A surface made of small, greasy side chains gives a binder little to hold, and the charges beside it are costly to strip of water. That was the problem on this target, a DUF6093 family protein from Pseudonocardiaceae, where an alanine-rich helix lay next to strands bearing lysine, histidine and arginine. The binder was a nanobody, numbered here sequentially along its chain. All structures and binding outcomes were computed, so experiments might tell a different story.

The target sequence: MTAQDAVMAGRRAAEALMQDTCVIRPIVGEATDPTTGVVTPVYGAPVYEGKCKLQQPKGGYPSNPDAGEHQWTLVPLFLHLPVDGSGSVEVDHHVEMTGSFDPRNVGRVLRIRSSDRKTFATATRFVVEEVAG

The starting nanobody: EVQLVESGGGLVQPGGSLRLSCTASGMISSNYAMGWYRQAPGNQRELAATITSRGLKYYADSVKGRFTISRDKNTVYLQMNSLKPEDTAVYYCHLLSDDDYGDFVHYWGQGTQVTVSS

Modelled complex:
């Protein structure tokens, strides 16, 4: 069995590990509340809706000990999506967490910072960050 | 570094039953999916059943109601009832683990033959 065949076969098991749900939307404009001045994004139609897995890596990324005092100020968050159906997700789209076994995750809004798309990936992985409120 | 040890295959008549088992050894994360894929000659390997470390179970439509997956510690069982000739395949134990660095890691068993034939 080739490495490609093993990865492709594993995609369904990866979906079983995706126990969260989300909706991902592009930003198509901004709206300003004429009373408060608060600016909020205006979203387009969802480009993805379904299973996902939000993960914070344990231990963070290794720092180079010889690089002085440069340290992680932010631990990256990864969002995993099924490969099938996630092809329209792009940088700067907003992710709203709509379901999780941990109810504290519901309602979190994140922004896609980058993608880590690999040929024959088990799942599509994105680096995300919390949207500042 | 995870090893999978499978057992339970064999030859059985249509309507019969078999029970597959798979034991995982080594370091396994707290979030994993473990189960069985099958591959008939000339076909792609397909998921038959999987169970997560949290007990969530998934079955292929072709086996729902006939196969039951269960877990006892680090051993996963596939009870296969009402077997049909189309269930004939090599059955592979599979473990998919979350690693600590945000990737999925795959482990596969060597496979065990299940043959359903008169």
């Amino acid at each position: 069995m080739t490495a490609q065949d093993a990865v492709m076969a594993g995609r369904r098991a990866a979906e079983a590990l995706m126990q969260d749900t989300c909706v991902i939307r592009p930003i198509v404009g901004e709206a300003t509340d004429p009373t408060t001045g608060v600016v909020t994004p205006v979203y387009g139609a969802p480009v993805y809706e379904g299973k996902c897995k939000l993960q914070q890596p344990k231990g963070g990324y290794p720092s180079n000990p010889d690089a002085g005092e440069h340290q992680w100020t932010l631990v990256p968050l990864f969002l995993h999506l099924p490969v099938d159906g996630s092809g329209s997700v792009e940088v700067d789209h907003h992710v709203e967490m709509t379901g999780s076994f941990d109810p504290r995750n519901v309602g979190r809004v994140l922004r896609i910072r980058s993608s880590d798309r690999k040929t024959f990936a088990t799942a599509t992985r994105f680096v995300v960050e919390e949207v500042a409120g | 570094e995870v090893q999978l040890v499978e057992s339970g295959g064999g030859l059985v008549q249509p309507g019969g039953s078999l029970r597959l088992s798979c034991t995982a050894s080594g370091m396994i994360s707290s979030n994993y999916a473990m189960g069985w894929y099958r591959q008939a000659p000339g076909n792609q390997r397909e998921l038959a059943a999987t169970i997560t470390s949290r007990g969530l179970k998934y079955y292929a439509d072709s086996v729902k109601g006939r196969f039951t997956i269960s877990r006892d510690k680090n051993t996963v069982y596939l009870q296969m009832n009402s077997l049909k000739p189309e269930d004939t395949a090599v059955y592979y134990c599979h473990l998919l683990s979350d690693d600590d660095y945000g990737d999925f890691v795959h482990y596969w068993g060597q496979g065990t033959q299940v043959t359903v034939s008169s």

Each design was compared with the parent sequence, meaning the best one up to that point.

## Design 1: Lys57Thr and Phe104Tyr

The predicted binding verdict on Lys57Thr with Phe104Tyr was no real change. Position 57, in CDR2, made no lasting target contact either way. In CDR3, tyrosine kept phenylalanine's packing against target Ala14, Leu17, His80, Thr122 and Ala123, and added hydrogen bonds to Lys53 and His80. Those bonds may only have repaid the cost of dehydrating a hydroxyl. Neither mutation was kept.

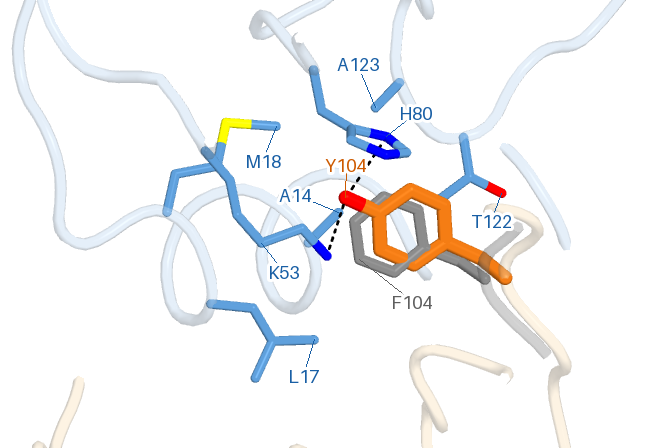
Phe104Tyr near target Leu17, Lys53 and His80, with the old side chain gray, the new one orange and target residues blue. The close-ups each come from a single predicted structure, whose polar contacts are dashed; the text goes by what most predictions agree on, which may be fewer bonds.

## Design 2: Asp99Asn

Against the target, the Asp99Asn variant was predicted to perform on par with the parent sequence. This CDR3 residue went from grazing target Gln55 to hydrogen bonding with it through the backbone, and binder Leu96 picked up target Thr122. The charge seemed dispensable, but the parent stayed.

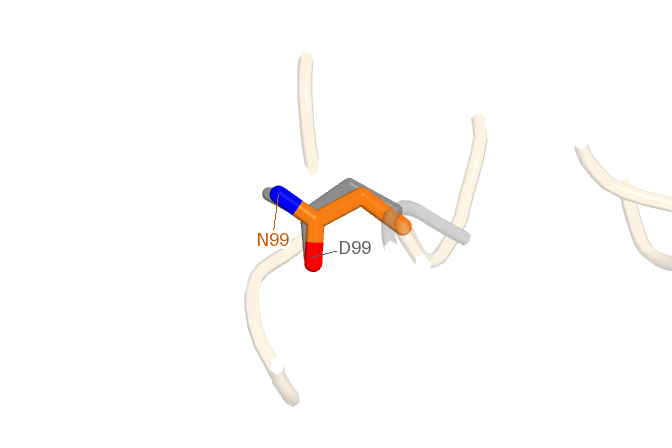
Asp99Asn, with no target residue close enough to be drawn.

## Design 3: Asp103Leu

With Asp103Leu, predicted binding weakened. The CDR3 aspartate had formed salt bridges with target Lys118 and Arg125, and the variant could not be placed reliably on the target. Leucine presumably left those positive charges without a partner.

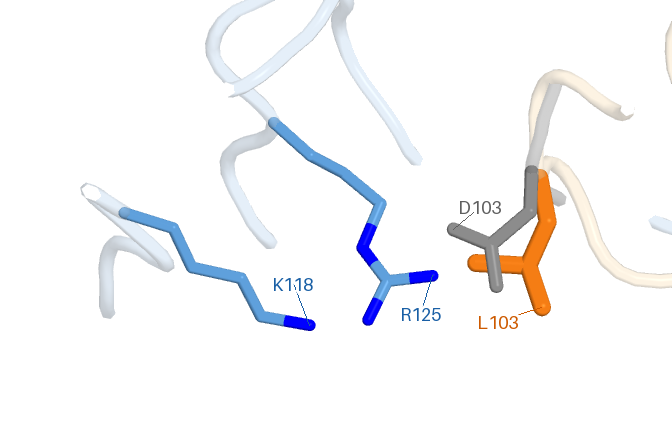
Asp103Leu with target Lys118 and Arg125.

## Design 4: Leu96Phe

Once Leu96Phe was introduced, the modelled interaction weakened. This CDR3 leucine had rested on Ala13, Ala14 and Leu17 of the target helix. The variant's binding geometry was uncertain, but a rigid, larger ring may have fitted that shallow surface poorly.

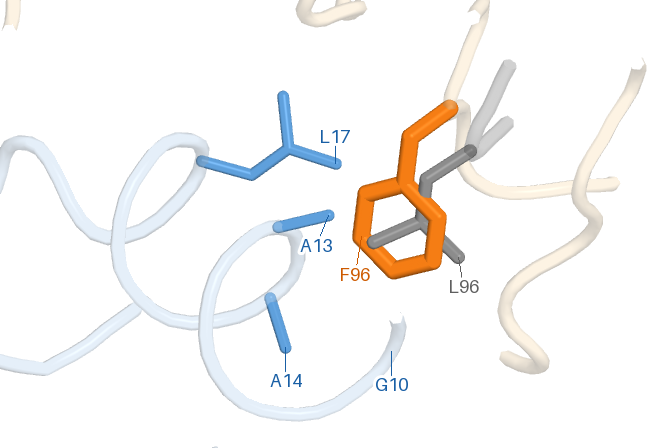
Leu96Phe with target Gly10, Ala13, Ala14 and Leu17.

## Design 5: Tyr101Trp and Asp103Ile

As I read the prediction, Tyr101Trp with Asp103Ile was a loss for binding. Tyr101, in CDR3, had only brushed target Pro57, Phe78 and Arg125, and no dependable arrangement emerged for the variant. Isoleucine could not replace Asp103's salt bridges, echoing the leucine result, though the tryptophan's share could not be separated.

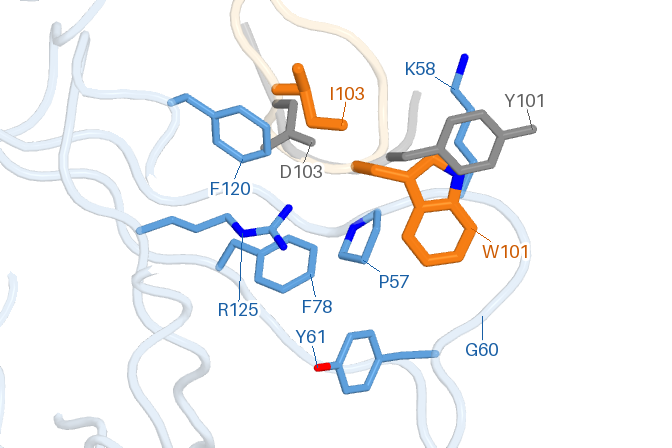
Tyr101Trp and Asp103Ile with target Pro57, Phe78 and Arg125.

## Design 6: Tyr58Ile

For Tyr58Ile, the computed verdict was improved binding. The CDR2 tyrosine had no consistent target contact, whereas isoleucine packed against target Ala16. A compact, branched side chain plausibly sat better against the helix. This became the parent sequence.

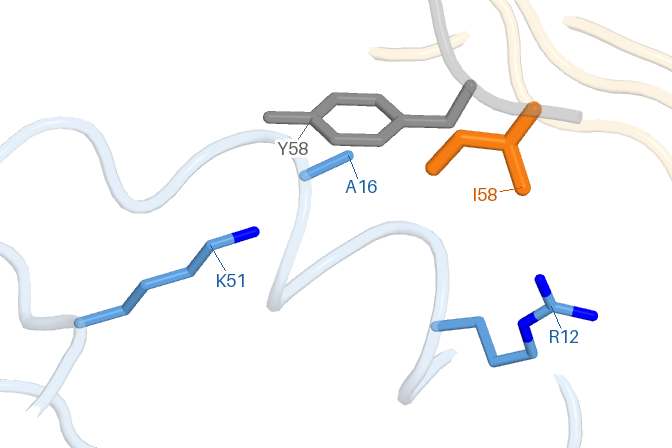
Tyr58Ile with target Arg12, Ala16 and Lys51.

## Design 7: Phe104Ile

The Phe104Ile variant was predicted to perform far worse than its parent. Phenylalanine had spanned target Ala14, Leu17, His80 and Ala123, and with isoleucine the complex was poorly defined. Being hydrophobic was apparently not enough without the ring's reach and flat face.

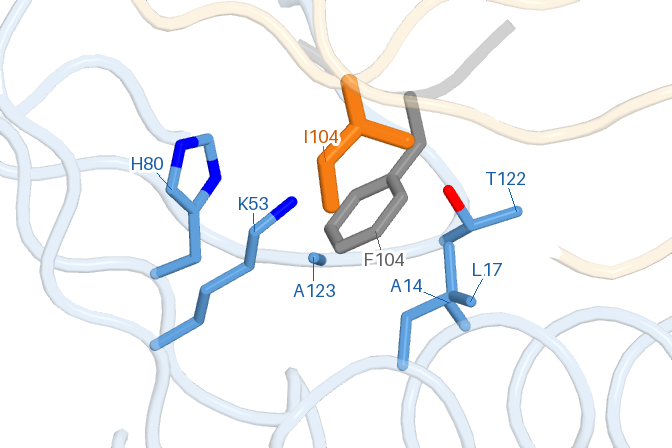
Phe104Ile with target Ala14, Leu17, His80 and Ala123.

## Design 8: Phe104Arg

With Phe104Arg, modelled binding weakened. The ring's packing gave way to no trustworthy arrangement. Arginine had length, but it would probably have brought a positive charge into a largely nonpolar pocket near target Lys53.

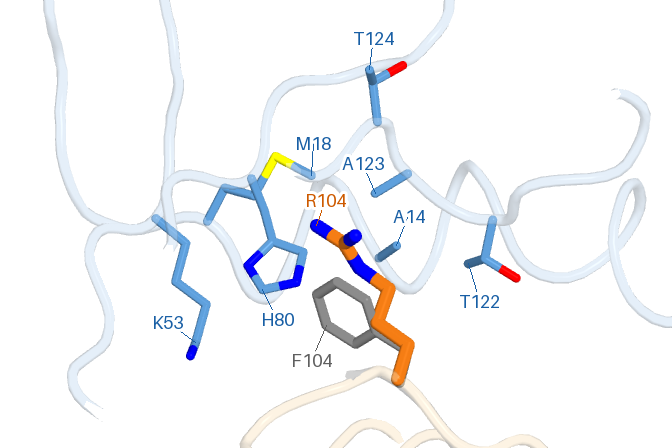
Phe104Arg, laid onto the parent's pose, with target Met18, Lys53 and His80.

## Design 9: Phe104Asp

Once Phe104Asp was in place, the predicted interaction weakened. Aspartate traded the ring's packing for a salt bridge with target Lys53, and the nanobody shifted. In its framework, Tyr37 moved from target Ala9 to Ala13, Arg45 gained target Ala9 and Arg12, and Leu47 lost target Arg12. The ion pair seemingly could not compensate for an emptied pocket.

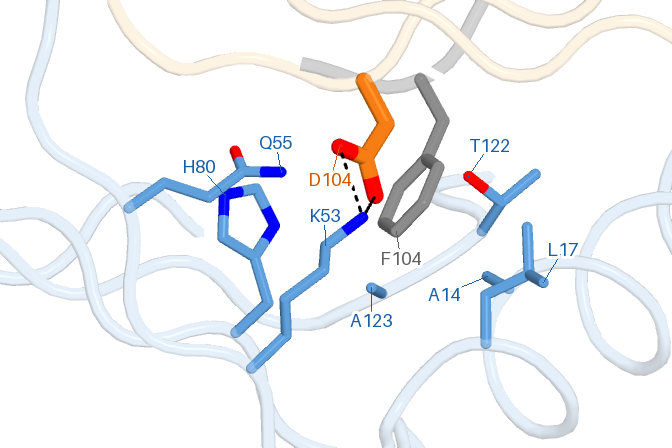
Phe104Asp with target Leu17, Lys53 and His80.

## Design 10: Phe104Trp

The way I saw it, Phe104Trp was a large predicted gain for binding. Tryptophan retained phenylalanine's contacts, extended to target Met18, Lys53 and Thr122, and hydrogen bonded to His80. Elsewhere, binder Asn31 engaged target Leu17 and binder Leu96 reached target Thr122, while binder Ile58 and Gly102 let go of target Ala16 and His80, respectively.

Since tyrosine had also bonded to His80 without an evident benefit, the broader ring probably mattered more than that bond. Trp104 was carried forward.

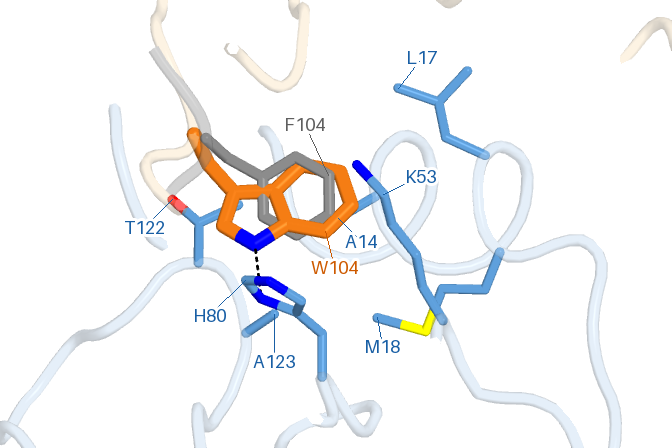
Phe104Trp with target Leu17, Met18, Lys53, His80 and Thr122.

## Design 11: Leu96Glu

The predicted verdict on Leu96Glu was much poorer binding. Leucine had covered target Ala13, Ala14, Leu17 and Thr122, and the variant found no convincing fit. Burying a carboxylate there was likely expensive. Taken with phenylalanine, this suggested that both shape and nonpolar character counted.

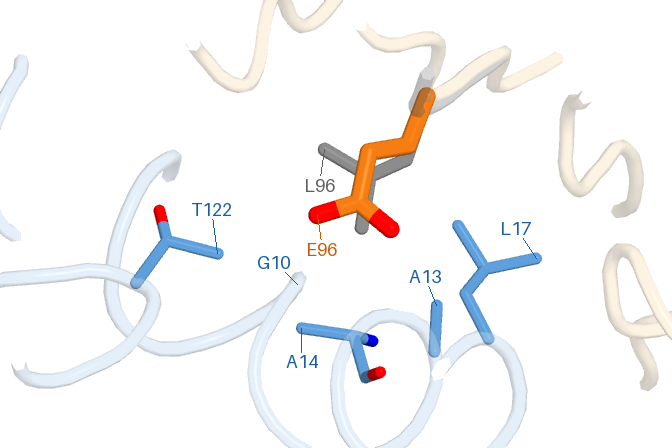
Leu96Glu, laid onto the parent's pose, with target Ala13, Ala14, Leu17 and Thr122.

## Design 12: Leu56Ile and Asp98Leu

Against the target, the variant with Leu56Ile and Asp98Leu was predicted to outperform the parent sequence. In CDR2, position 56 loosened its contact with target Ala16. In CDR3, position 98 exchanged a salt bridge with target Lys53 for packing against Gln55 and His80. Binder Leu96 and Trp108 gained target Gly10 and Ala9, respectively, while binder Asn31 and Trp104 stopped packing against target Leu17 and Lys53.

The new packing may have outweighed the ion pair, but neither mutation was tested alone. Both were kept.

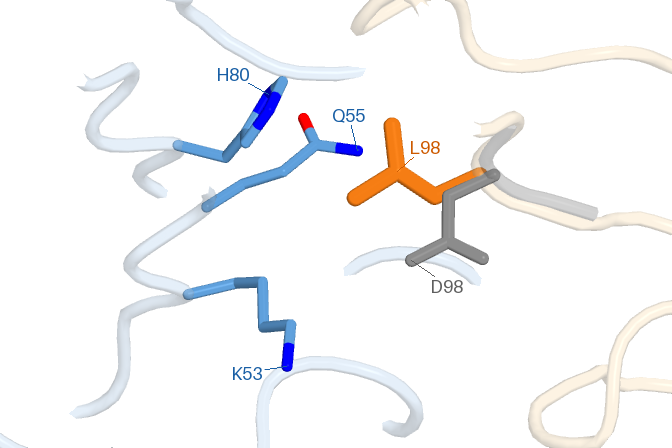
Asp98Leu with target Lys53, Gln55 and His80.

## Design 13: Ile58Tyr

With Ile58Tyr, predicted binding weakened sharply. Isoleucine by now lay against target Arg12, and so did the restored tyrosine, so the local contacts did not explain the drop. Further away, binder Asn31 lost its hydrogen bond to the backbone of target Leu17, and binder Arg54 and Leu96 lost packing against target Gln19 and Gly10. Perhaps the ring disturbed the nanobody's seating. Ile58 stayed.

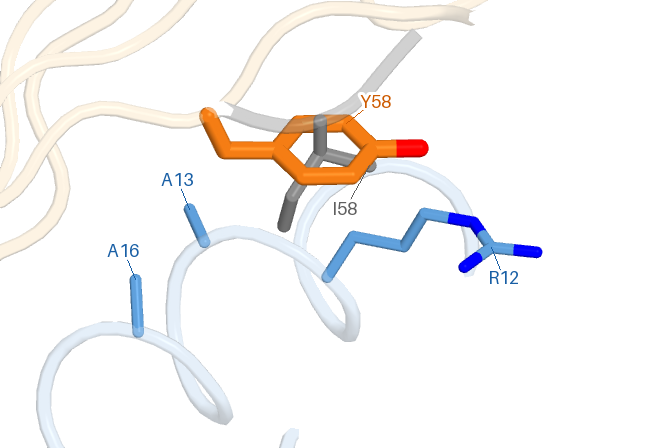
Ile58Tyr with target Arg12, Ala13 and Ala16.

## Design 14: Asn31Asp and Thr50Trp

Once Asn31Asp and Thr50Trp were introduced, the computed interaction weakened. In CDR1, position 31 swapped hydrogen bonds with target Gln19 and the Leu17 backbone for a salt bridge with Lys53. In CDR2, threonine had skimmed target Ala13, whereas tryptophan pressed against Arg12 and Ala13. Binder Leu98 gained target Lys53, but binder Leu47, Leu96 and Tyr101 lost target Arg12, Leu17 and Lys58, respectively. Either the lost amide or the added bulk could have been responsible.

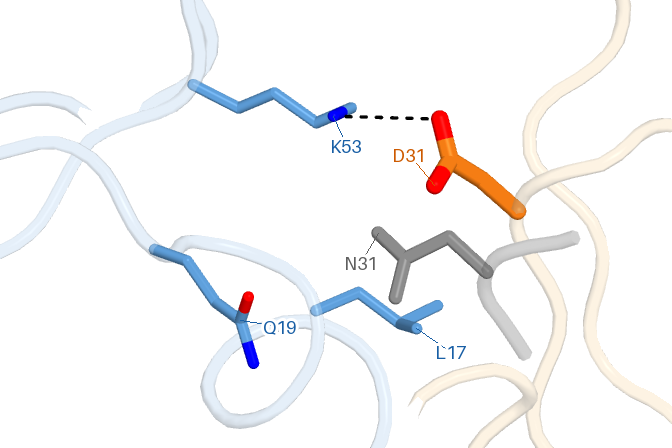
Asn31Asp with target Leu17, Gln19 and Lys53.

## Design 15: Leu98Arg

By my reading, Leu98Arg was a heavy predicted loss for binding. Leucine had nestled against target Gln55 and His80, and the variant could not be positioned with confidence. Both aspartate and leucine had been accommodated here, so repulsion from target Lys53 was a plausible cause.

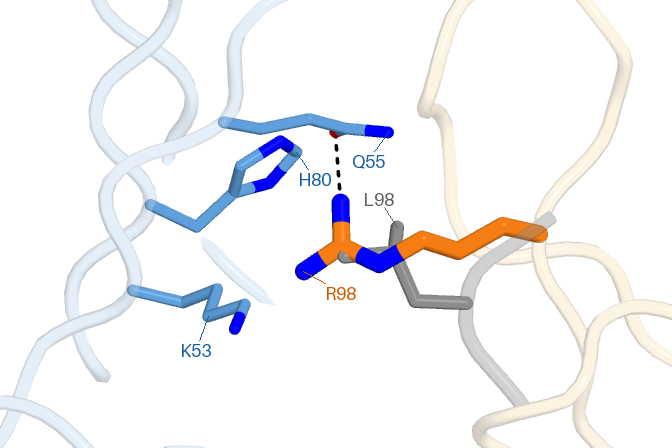
Leu98Arg with target Lys53, Gln55 and His80.

## Design 16: Tyr32Arg and Ala33Gly

For Tyr32Arg with Ala33Gly, the modelled verdict was far weaker binding. In CDR1, Tyr32 had lightly touched target Leu17 and Ala33 had packed against it. The variant yielded no reliable complex. Glycine removed a methyl group and may have loosened the loop, while arginine added charge near a basic surface, but their effects could not be told apart.

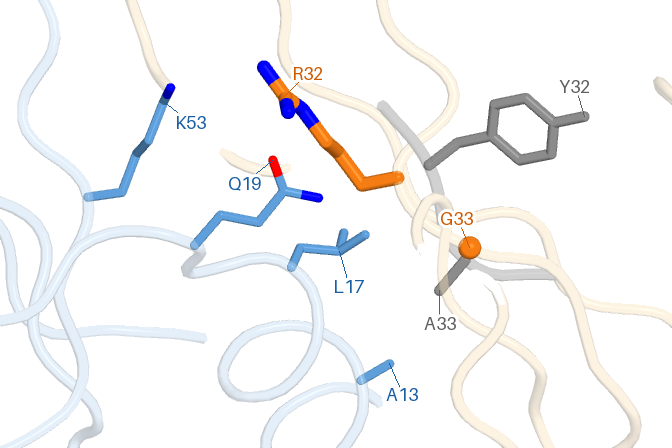
Tyr32Arg and Ala33Gly, laid onto the parent's pose, with target Ala13, Leu17, Gln19 and Lys53.

## What the predictions favored

The best overall was design 12, carrying Leu56Ile, Tyr58Ile, Asp98Leu and Phe104Trp. Its interface was confidently modelled, and it was predicted to bind far better than the starting nanobody.

The final sequence: EVQLVESGGGLVQPGGSLRLSCTASGMISSNYAMGWYRQAPGNQRELAATITSRGIKIYADSVKGRFTISRDKNTVYLQMNSLKPEDTAVYYCHLLSLDDYGDWVHYWGQGTQVTVSS

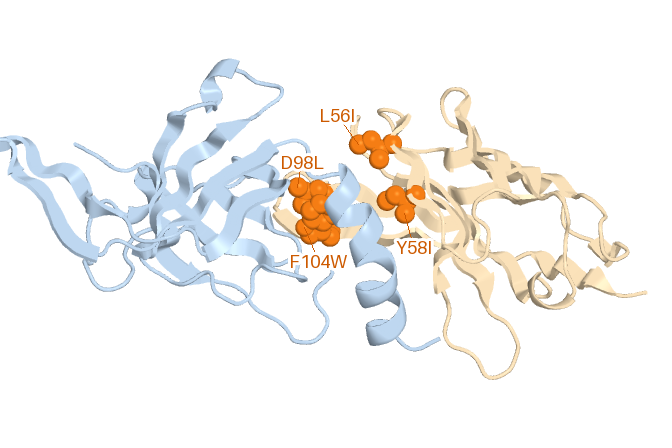
The whole final complex, with the target pale blue, the binder pale orange and side chains that differ from the start as orange spheres.

The predictions favored a large aromatic at binder position 104, best of all tryptophan, reaching from target Ala14, Leu17 and Met18 to His80. Along the helix, they favored medium aliphatic side chains, with leucine at binder position 96 and isoleucine at 58. Leucine also suited position 98, though it arrived together with Ile56.

Around that core, the preferred binder kept Asp103 paired with target Arg125, Asn31 hydrogen bonded to target Gln19 and the Leu17 backbone, and Ala33 against target Leu17. The last two were only changed alongside other mutations, so their importance was less certain.

The choices to avoid were rings at binder positions 58 and 96, a charge at 96 or 104, a smaller aliphatic at 104, arginine at 98 and a hydrophobic replacement for Asp103. No design that added a salt bridge to target Lys53 improved predicted binding. Above all, this target appeared to want closely fitted nonpolar packing, with an acidic partner for its Arg125.